User: The target is an anti-sigma factor antagonist from Thermomonosporaceae.

Target sequence: MGLALHTTRQDGRATIAARGSIDLHSSDELRSRLTELVDAGEREVVVDLTAVDFCDSSGLNVLVRAYKHARAQNATLTVTGAYGRVENVLRTTGLDRFLIGGAAGEGVGT

Starting binder: SAEEMYRATARAFRAGDDIRAVFDRALALAKVVGKENPEFALAYRLLEVVKGEFEPEELRQIVRRLLRHLREWLRERRRRNGLPPAPLEDV

Here is the predicted structure of the unmutated complex.
């Protein structure tokens, strides 16, 4: 069980494509890569989960913290390609409004 | 009952009670429902881990979404079981 990350940059957007599992053993690598992109000044970061077959609470915590870090740097971080259980957890928790929907954390209430 | 827990939590949410307390009540309901629906058990565990990352306004958005999903599930469970609709007001 492992994680592979591939970063591409185009038109002011950095996309990090993840393959495999995001869990306690691999989440620090993802966290470090996302922090590096944001600290390097990338204004739009996309995390592509299309090839992620497992993401536990450790992995989702990394995504939440990276989202907050990006916002603190006036950047955006979004998630795309989540499916199955990962997609369902994001929807059920309402975290999809922050990670997929974009602007929910900046708006006045709901 | 889960329906009673929903109604009390939704009432507290609409009244503008302390959102961190309302959040904890919503998680308790998700845990109860999680015994019948694994998605809510997983949502409960995840939100416990990440709840400290959010400001009150963000927590309010999360709570609203969670309560709406819990409401939808409770309404569907009642239909599936042949029960009449319960008074589960939206948030």
């Amino acid at each position: 069980m492992g994680l592979a990350l591939h970063t591409t940059r185009q038109d002011g957007r950095a996309t990090i494509a993840a393959r495999g599992s995001i869990d306690l053993h691999s989440s620090d690598e993802l966290r470090s890569r996302l922090t590096e992109l944001v600290d390097a000044g990338e204004r739009e970061v996309v995390v592509d989960l299309t090839a992620v077959d497992f993401c536990d609470s450790s992995g989702l915590n990394v995504l939440v913290r990276a989202y907050k870090h990006a916002r603190a740097q006036n950047a955006t971080l979004t998630v795309t390609g989540a499916y199955g259980r990962v997609e369902n957890v994001l929807r059920t928790t309402g975290l999809d409004r922050f990670l997929i929907g974009g602007a929910a954390g900046e708006g006045v209430g709901t | 009952s889960a329906e009673e827990m929903y109604r009390a939590t939704a009432r507290a949410f609409r009244a503008g009670d302390d959102i961190r307390a309302v959040f904890d009540r919503a998680l308790a309901l998700a845990k109860v429902v999680g015994k019948e629906n694994p998605e809510f058990a997983l949502a409960y565990r995840l939100l416990e881990v990440v709840k400290g990352e959010f400001e009150p306004e963000e927590l309010r958005q999360i709570v609203r979404r969670l309560l709406r999903h819990l409401r939808e599930w409770l309404r569907e469970r009642r239909r599936r079981n042949g029960l009449p609709p319960a008074p589960l007001e939206d948030v």

Model: All structures and outcomes here are computed predictions, judged at the binding interface rather than measured.

User: The first round is Ala43Tyr, in the binder's third helix, where alanine rests against target Thr92. Is it expected to increase affinity?

Model: No; a large decrease is expected. Tyrosine reaches target Val89 and Thr93 and hydrogen-bonds to Thr92, but binder Phe40 loses Thr92, and binder Glu39 and His69 lose hydrogen bonds. The ring probably crowds a spot suited to something small. The starting binder remains the incumbent, the best design so far, on which each round builds.

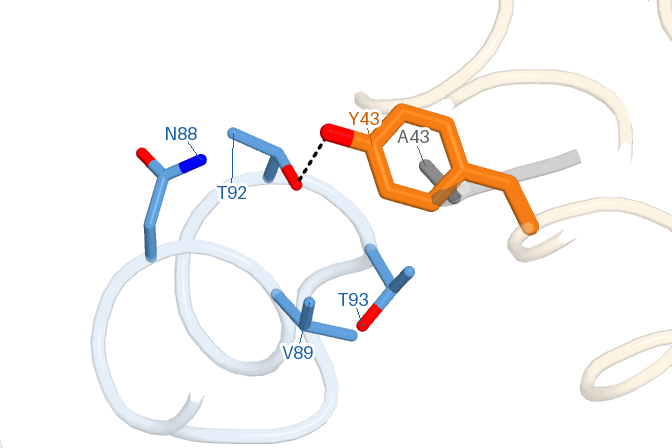
Ala43Tyr beside target Asn88, Val89, Thr92 and Thr93, with the old side chain gray, the new one orange and target residues blue. Here and below, any dashes link polar atoms that lie close in one sampled model; a bond that most other predictions lack is treated as absent in the text.

User: Binder Leu42 touches target Val89, while Glu58, in the binder's fourth helix, forms a salt bridge with target Lys68 and touches Phe98. Rate Leu42Met+Glu58Asp as positive, negative or null for affinity.

Model: Negative, by prediction, so the incumbent stays. Methionine adds target Asp56, and aspartate keeps Phe98 but loses the salt bridge. The shorter acid may not reach the lysine, though this round cannot separate the substitutions.

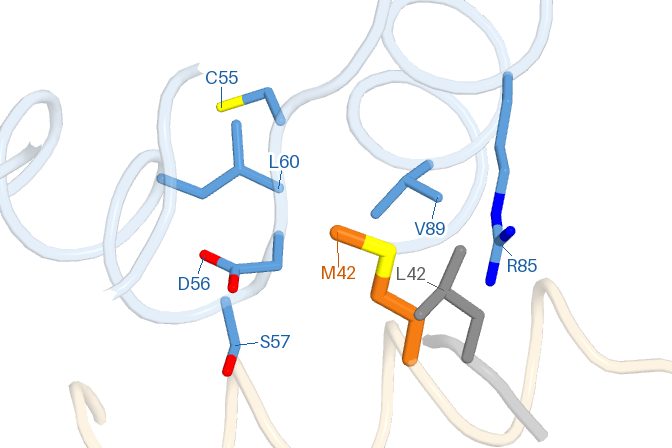
Leu42Met with target Asp56, Ser57, Leu60, Arg85 and Val89.

User: In the binder's third helix, Pro38 only grazes target Arg85, and Glu39 hydrogen-bonds to target Asn88. How would Pro38Asp+Glu39Tyr change the interaction?

Model: It is predicted to weaken it, and neither substitution is kept. Aspartate stays at the fringe, while tyrosine lies against target Arg85, Asn88 and Val89 without the hydrogen bond. The ring may fit awkwardly, or losing proline may alter the start of the helix.

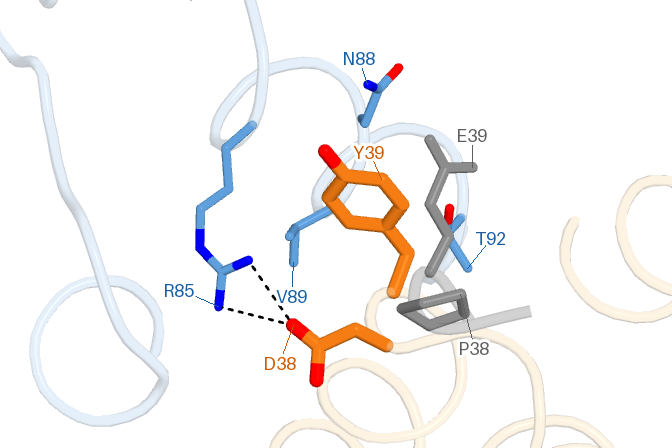
Pro38Asp+Glu39Tyr with target Arg85, Asn88, Val89 and Thr92.

User: Further along that helix, Val50 sits against target Asn61 and Val64. Does Val50His help or hurt?

Model: It hurts predicted binding and is dropped. Histidine hydrogen-bonds to target Asn61 and touches Val64 and Arg65, but binder Phe54 loses target Val64 and Phe98. A polar ring here may disturb the hydrophobic packing next door.

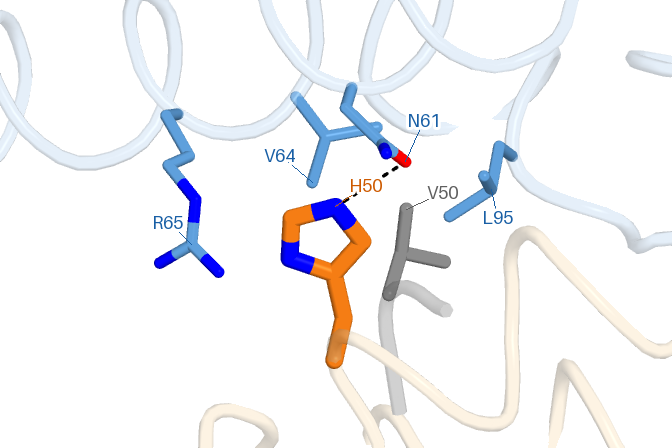
Val50His with target Asn61, Val64, Arg65 and Leu95.

User: Binder Phe40, also in the third helix, leans on target Thr92. Is binding preserved in the Phe40Ala variant?

Model: No, predicted binding is reduced, so phenylalanine stays. Alanine makes no lasting contact with the target, and binder His69 no longer rests against target Arg91. A methyl group is probably too short to cover the surface the ring reaches.

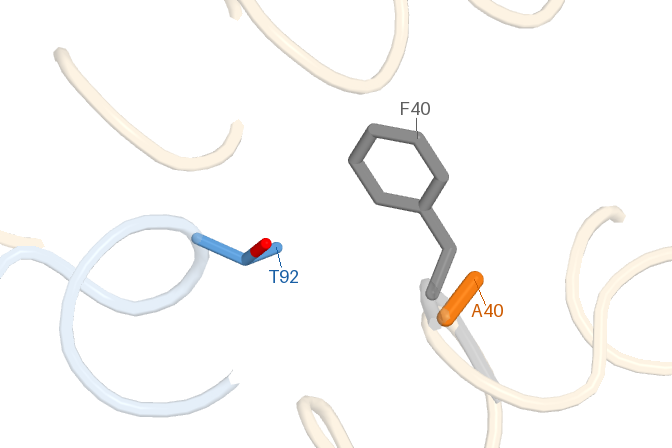
Phe40Ala with target Thr92.

User: Phe54, in the loop between the binder's third and fourth helices, contacts target Val64, Leu95 and Phe98. Is Phe54Lys expected to increase affinity?

Model: No; a large decrease is expected, and the incumbent stands. The variant cannot be placed reliably on the target, so its contacts are unknown. A charged chain is plausibly a poor replacement for a ring on this hydrophobic patch.

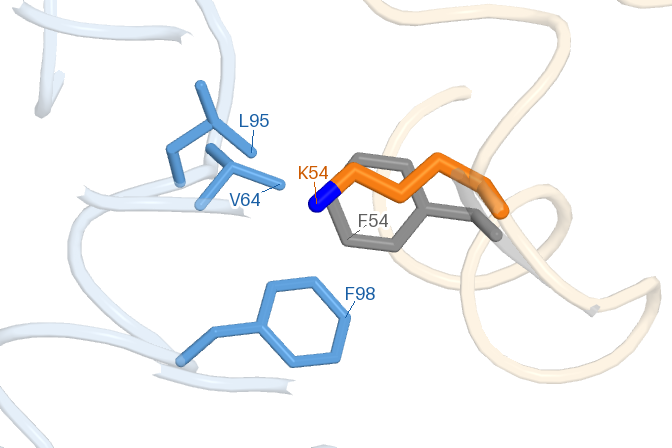
Phe54Lys laid onto the incumbent's pose, with target Val64, Leu95 and Phe98.

User: Binder Val49 touches target Asn61. Binder Arg65, in the fourth helix, meets target Gly94, forms a salt bridge with Asp96 and lies against the like-charged Arg97. Rate Val49Ile+Arg65Lys as positive, negative or null.

Model: Null, most likely, and the pair is not carried forward. In the model, isoleucine keeps target Asn61, and lysine keeps Gly94 and the Asp96 bridge while leaving Arg97. These conservative substitutions seem to preserve the main chemistry, although opposing effects could cancel.

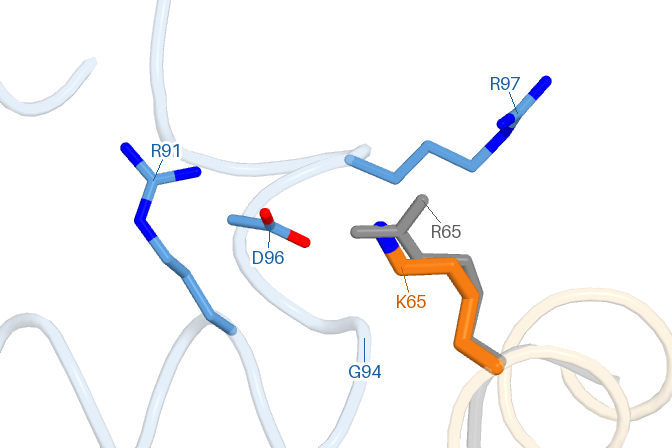
Arg65Lys with target Arg91, Gly94, Asp96 and Arg97.

User: Binder Glu39 touches and hydrogen-bonds to target Asn88. How would Glu39Ile change the interaction?

Model: It is predicted to strengthen it, and this variant becomes the incumbent. Isoleucine gives up the hydrogen bond but nestles among target Arg85, Asn88, Val89 and Thr92. A compact hydrophobic group seems to suit this surface. The earlier tyrosine may be too bulky, but its pairing with Pro38Asp blurs the comparison.

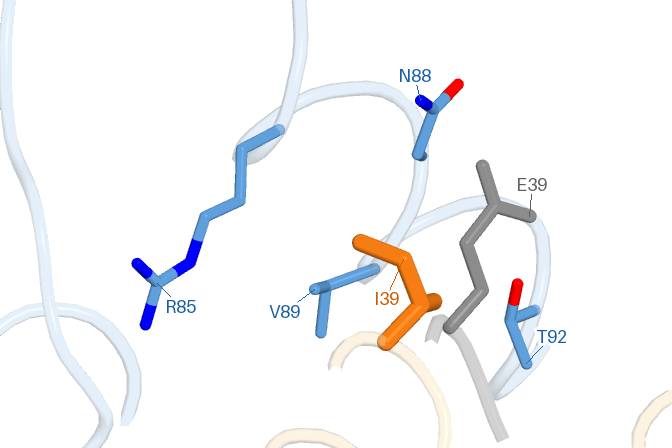
Glu39Ile with target Arg85, Asn88, Val89 and Thr92.

User: Leu70, in the binder's fourth helix, has no persistent contact with the target. Does Leu70Ile help or hurt?

Model: Neither, according to the prediction, so leucine stays. Isoleucine does not engage the target either. Some contacts shift elsewhere, but a similar side chain away from the interface apparently matters little.

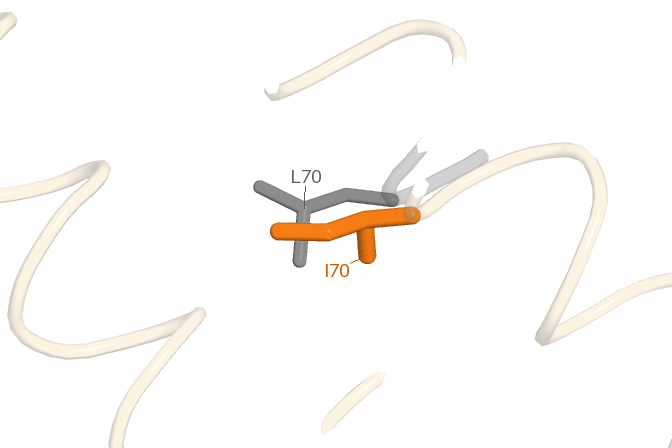
Leu70Ile, with no target residue near enough to draw.

User: In the same helix, Gln61 just brushes target Arg97, Phe98 and Ala104. Is binding preserved in the Gln61Ile variant?

Model: Preserved and improved, in the prediction, so Gln61Ile joins Glu39Ile in the incumbent. Isoleucine settles against target Arg97 and Phe98, and binder Arg65 gains target Thr93. A nonpolar side chain probably makes a better partner for the aromatic ring and the arginine's carbon stem.

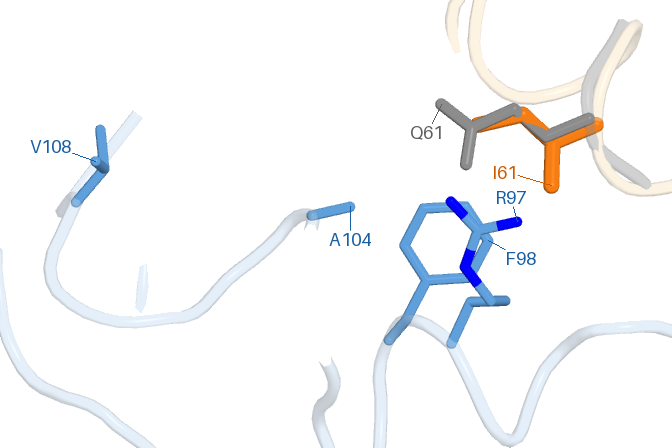
Gln61Ile with target Arg97, Phe98, Ala104 and Val108.

User: Binder Phe54 now contacts target Val64, Lys68, Leu95 and Phe98. Is Phe54Ile expected to increase affinity?

Model: No; a large decrease is expected, and it is rejected. Isoleucine holds no stable contact with the target, and binder Val49 and Glu53 each lose an interaction with target Arg65. Hydrophobicity alone seems insufficient: the position probably needs the ring's reach and flat face.

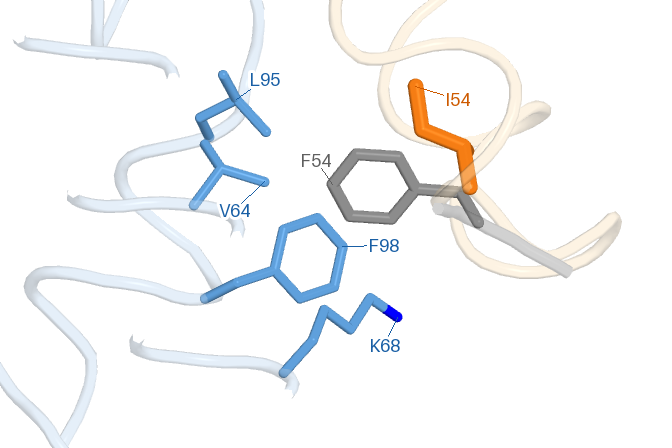
Phe54Ile with target Val64, Lys68, Leu95 and Phe98.

User: Phe54Gln replaces the same ring on the same patch. Rate it as positive, negative or null for affinity.

Model: Strongly negative, by prediction, so phenylalanine stays. Glutamine hydrogen-bonds to target Lys68 but abandons Val64, Leu95 and Phe98, and neighboring binder residues lose contacts too. A polar bond apparently cannot repay the lost hydrophobic burial.

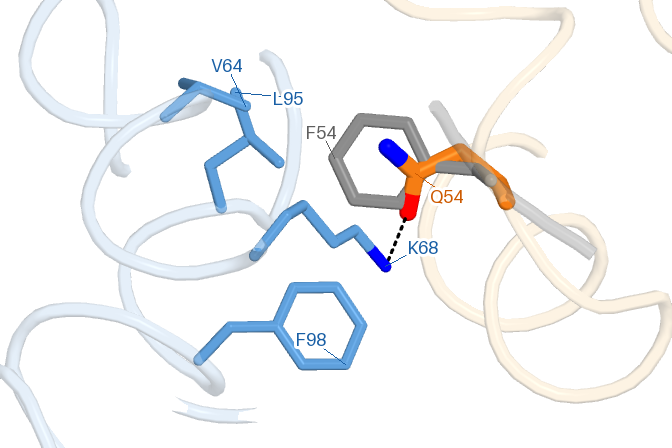
Phe54Gln with target Val64, Lys68, Leu95 and Phe98.

User: Binder Glu58 pairs with the charge of target Lys68 and touches Phe98. How would Glu58Val change the interaction?

Model: It is expected to weaken it, leaving the incumbent in place. Valine keeps target Phe98 but cannot form the salt bridge, and binder Phe54 loses target Lys68 and Phe98. As the aspartate round also suggests, this position probably needs both negative charge and length.

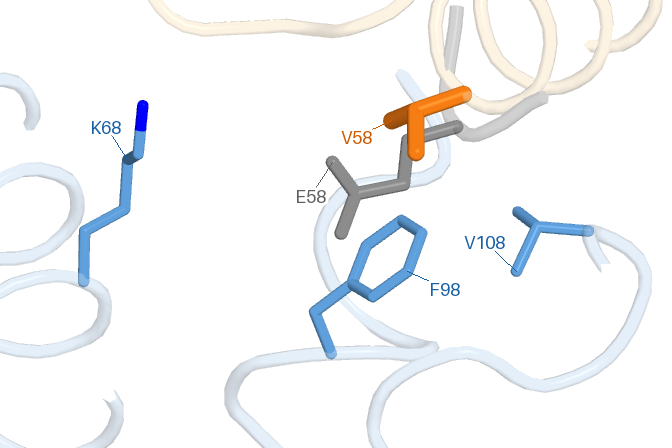
Glu58Val with target Lys68, Phe98 and Val108.

User: Binder Leu46, in the third helix, touches target Leu60 and Leu95. Binder Ile62, in the fourth, touches target Leu95 and Phe98. Does Leu46Phe+Ile62Val help or hurt?

Model: It hurts modelled binding and is set aside. Phenylalanine meets target Asp56, Ser57, Leu60 and Val89, while valine keeps only Phe98. Both lose target Leu95, which may explain the decline, though neither substitution can be blamed alone.

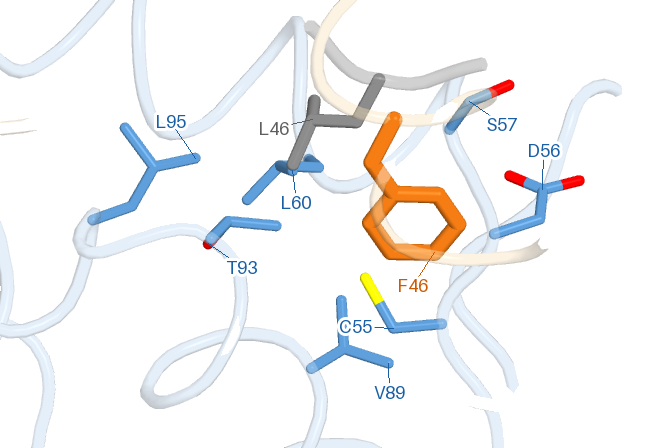
Leu46Phe with target Asp56, Ser57, Leu60, Val89 and Leu95.

User: Binder Leu42 now touches target Asp56, Ser57, Arg85 and Val89. Binder Val49 touches target Asn61, and its backbone hydrogen-bonds to target Arg65. Is binding preserved in the Leu42Met+Val49Ser variant?

Model: It is predicted to be preserved and improved, and both substitutions enter the incumbent. Methionine adds target Leu60, while serine hydrogen-bonds to target Asn61 and retains the backbone bond. Flexible packing, the new polar partnership or both could be responsible. Methionine also appears in the weaker Leu42Met+Glu58Asp variant, so its own contribution is unresolved.

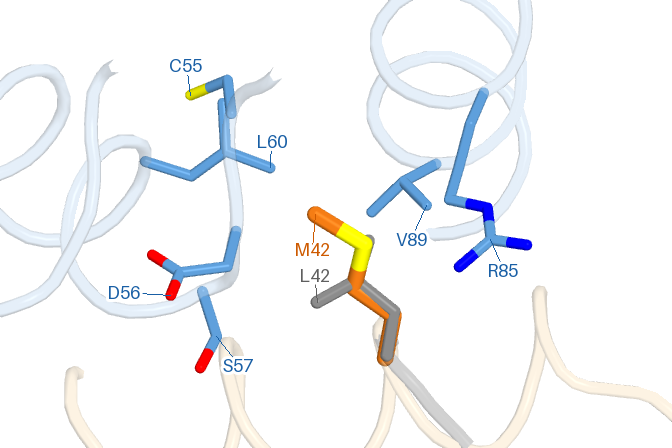
Leu42Met with target Asp56, Ser57, Leu60, Arg85 and Val89.

User: Binder Val50 still rests on target Asn61 and Val64. Is Val50Leu expected to increase affinity?

Model: No; essentially no change is expected, so valine stays. Leucine keeps target Val64 and trades target Asn61 for Arg65. Given the histidine result, the site seems to tolerate extra aliphatic bulk better than a polar ring.

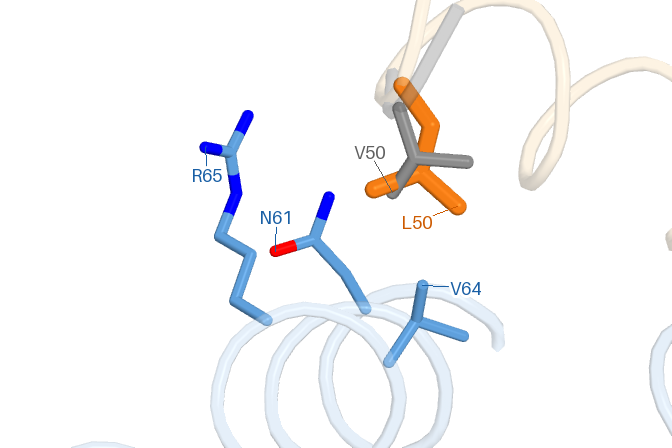
Val50Leu with target Asn61, Val64 and Arg65.

User: Leu47, in the binder's third helix, contacts target Thr93. Rate Leu47Phe as positive, negative or null.

Model: Negative, most likely, and it is not kept. The modelled ring adds target Leu95, but binder Leu46 and Ile62 lose that residue, and binder Leu66 loses its backbone hydrogen bond with target Thr92. The larger side chain seems to displace its neighbors.

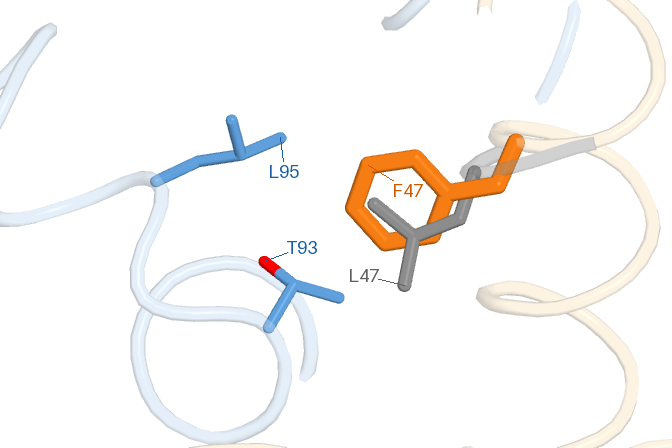
Leu47Phe with target Thr93 and Leu95.

User: His69, in the binder's fourth helix, lies against target Thr92. How would His69Arg change the interaction?

Model: It likely wouldn't change it, so histidine stays. In the prediction, arginine touches target Arg91 and hydrogen-bonds to Thr92, while binder Arg65 and Leu66 lose contacts with that threonine. Gains and losses may balance.

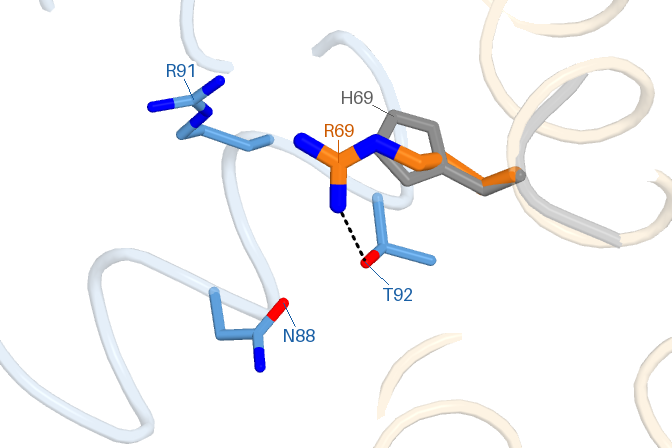
His69Arg with target Asn88, Arg91 and Thr92.

User: Which design is best overall?

Model: The incumbent carrying Glu39Ile+Leu42Met+Val49Ser+Gln61Ile. It is predicted to bind far better than the starting binder, and its interface is modelled with confidence.

Final binder: SAEEMYRATARAFRAGDDIRAVFDRALALAKVVGKENPIFAMAYRLLESVKGEFEPEELRIIVRRLLRHLREWLRERRRRNGLPPAPLEDV

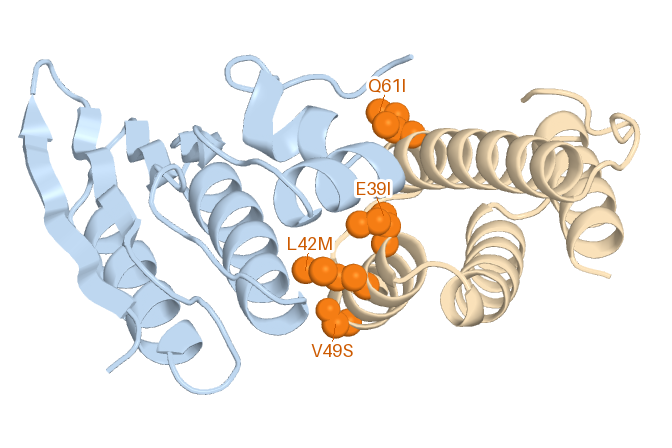
The final complex, with the target pale blue, the binder pale orange and side chains that differ from the start as orange spheres.

User: What does this target want from a binder?

Model: The predictions favor closely fitted hydrophobic side chains on the binder's third and fourth helices and the loop between them. Binder Phe54 is central, covering target Val64, Leu95 and Phe98, with binder Leu46, Leu47, Val50 and Ile62 extending the packing. At the edges, they favor isoleucine at binder position 39, against target Asn88 and Val89, and at 61, against target Arg97 and Phe98. Near target Thr92, they prefer binder Phe40's ring and a small residue at 43.

Among polar contacts, they favor binder Glu58 reaching target Lys68. Binder Ser49, bonded to target Asn61, is supported only together with binder Met42. Arginine or lysine at binder position 65 can pair with target Asp96.

The predictions argue against replacing binder Phe54, adding aromatic bulk at 43 or 47, putting a polar ring at 50, or giving up the salt bridge at 58. A new contact is unlikely to help if it pushes neighboring side chains off the target.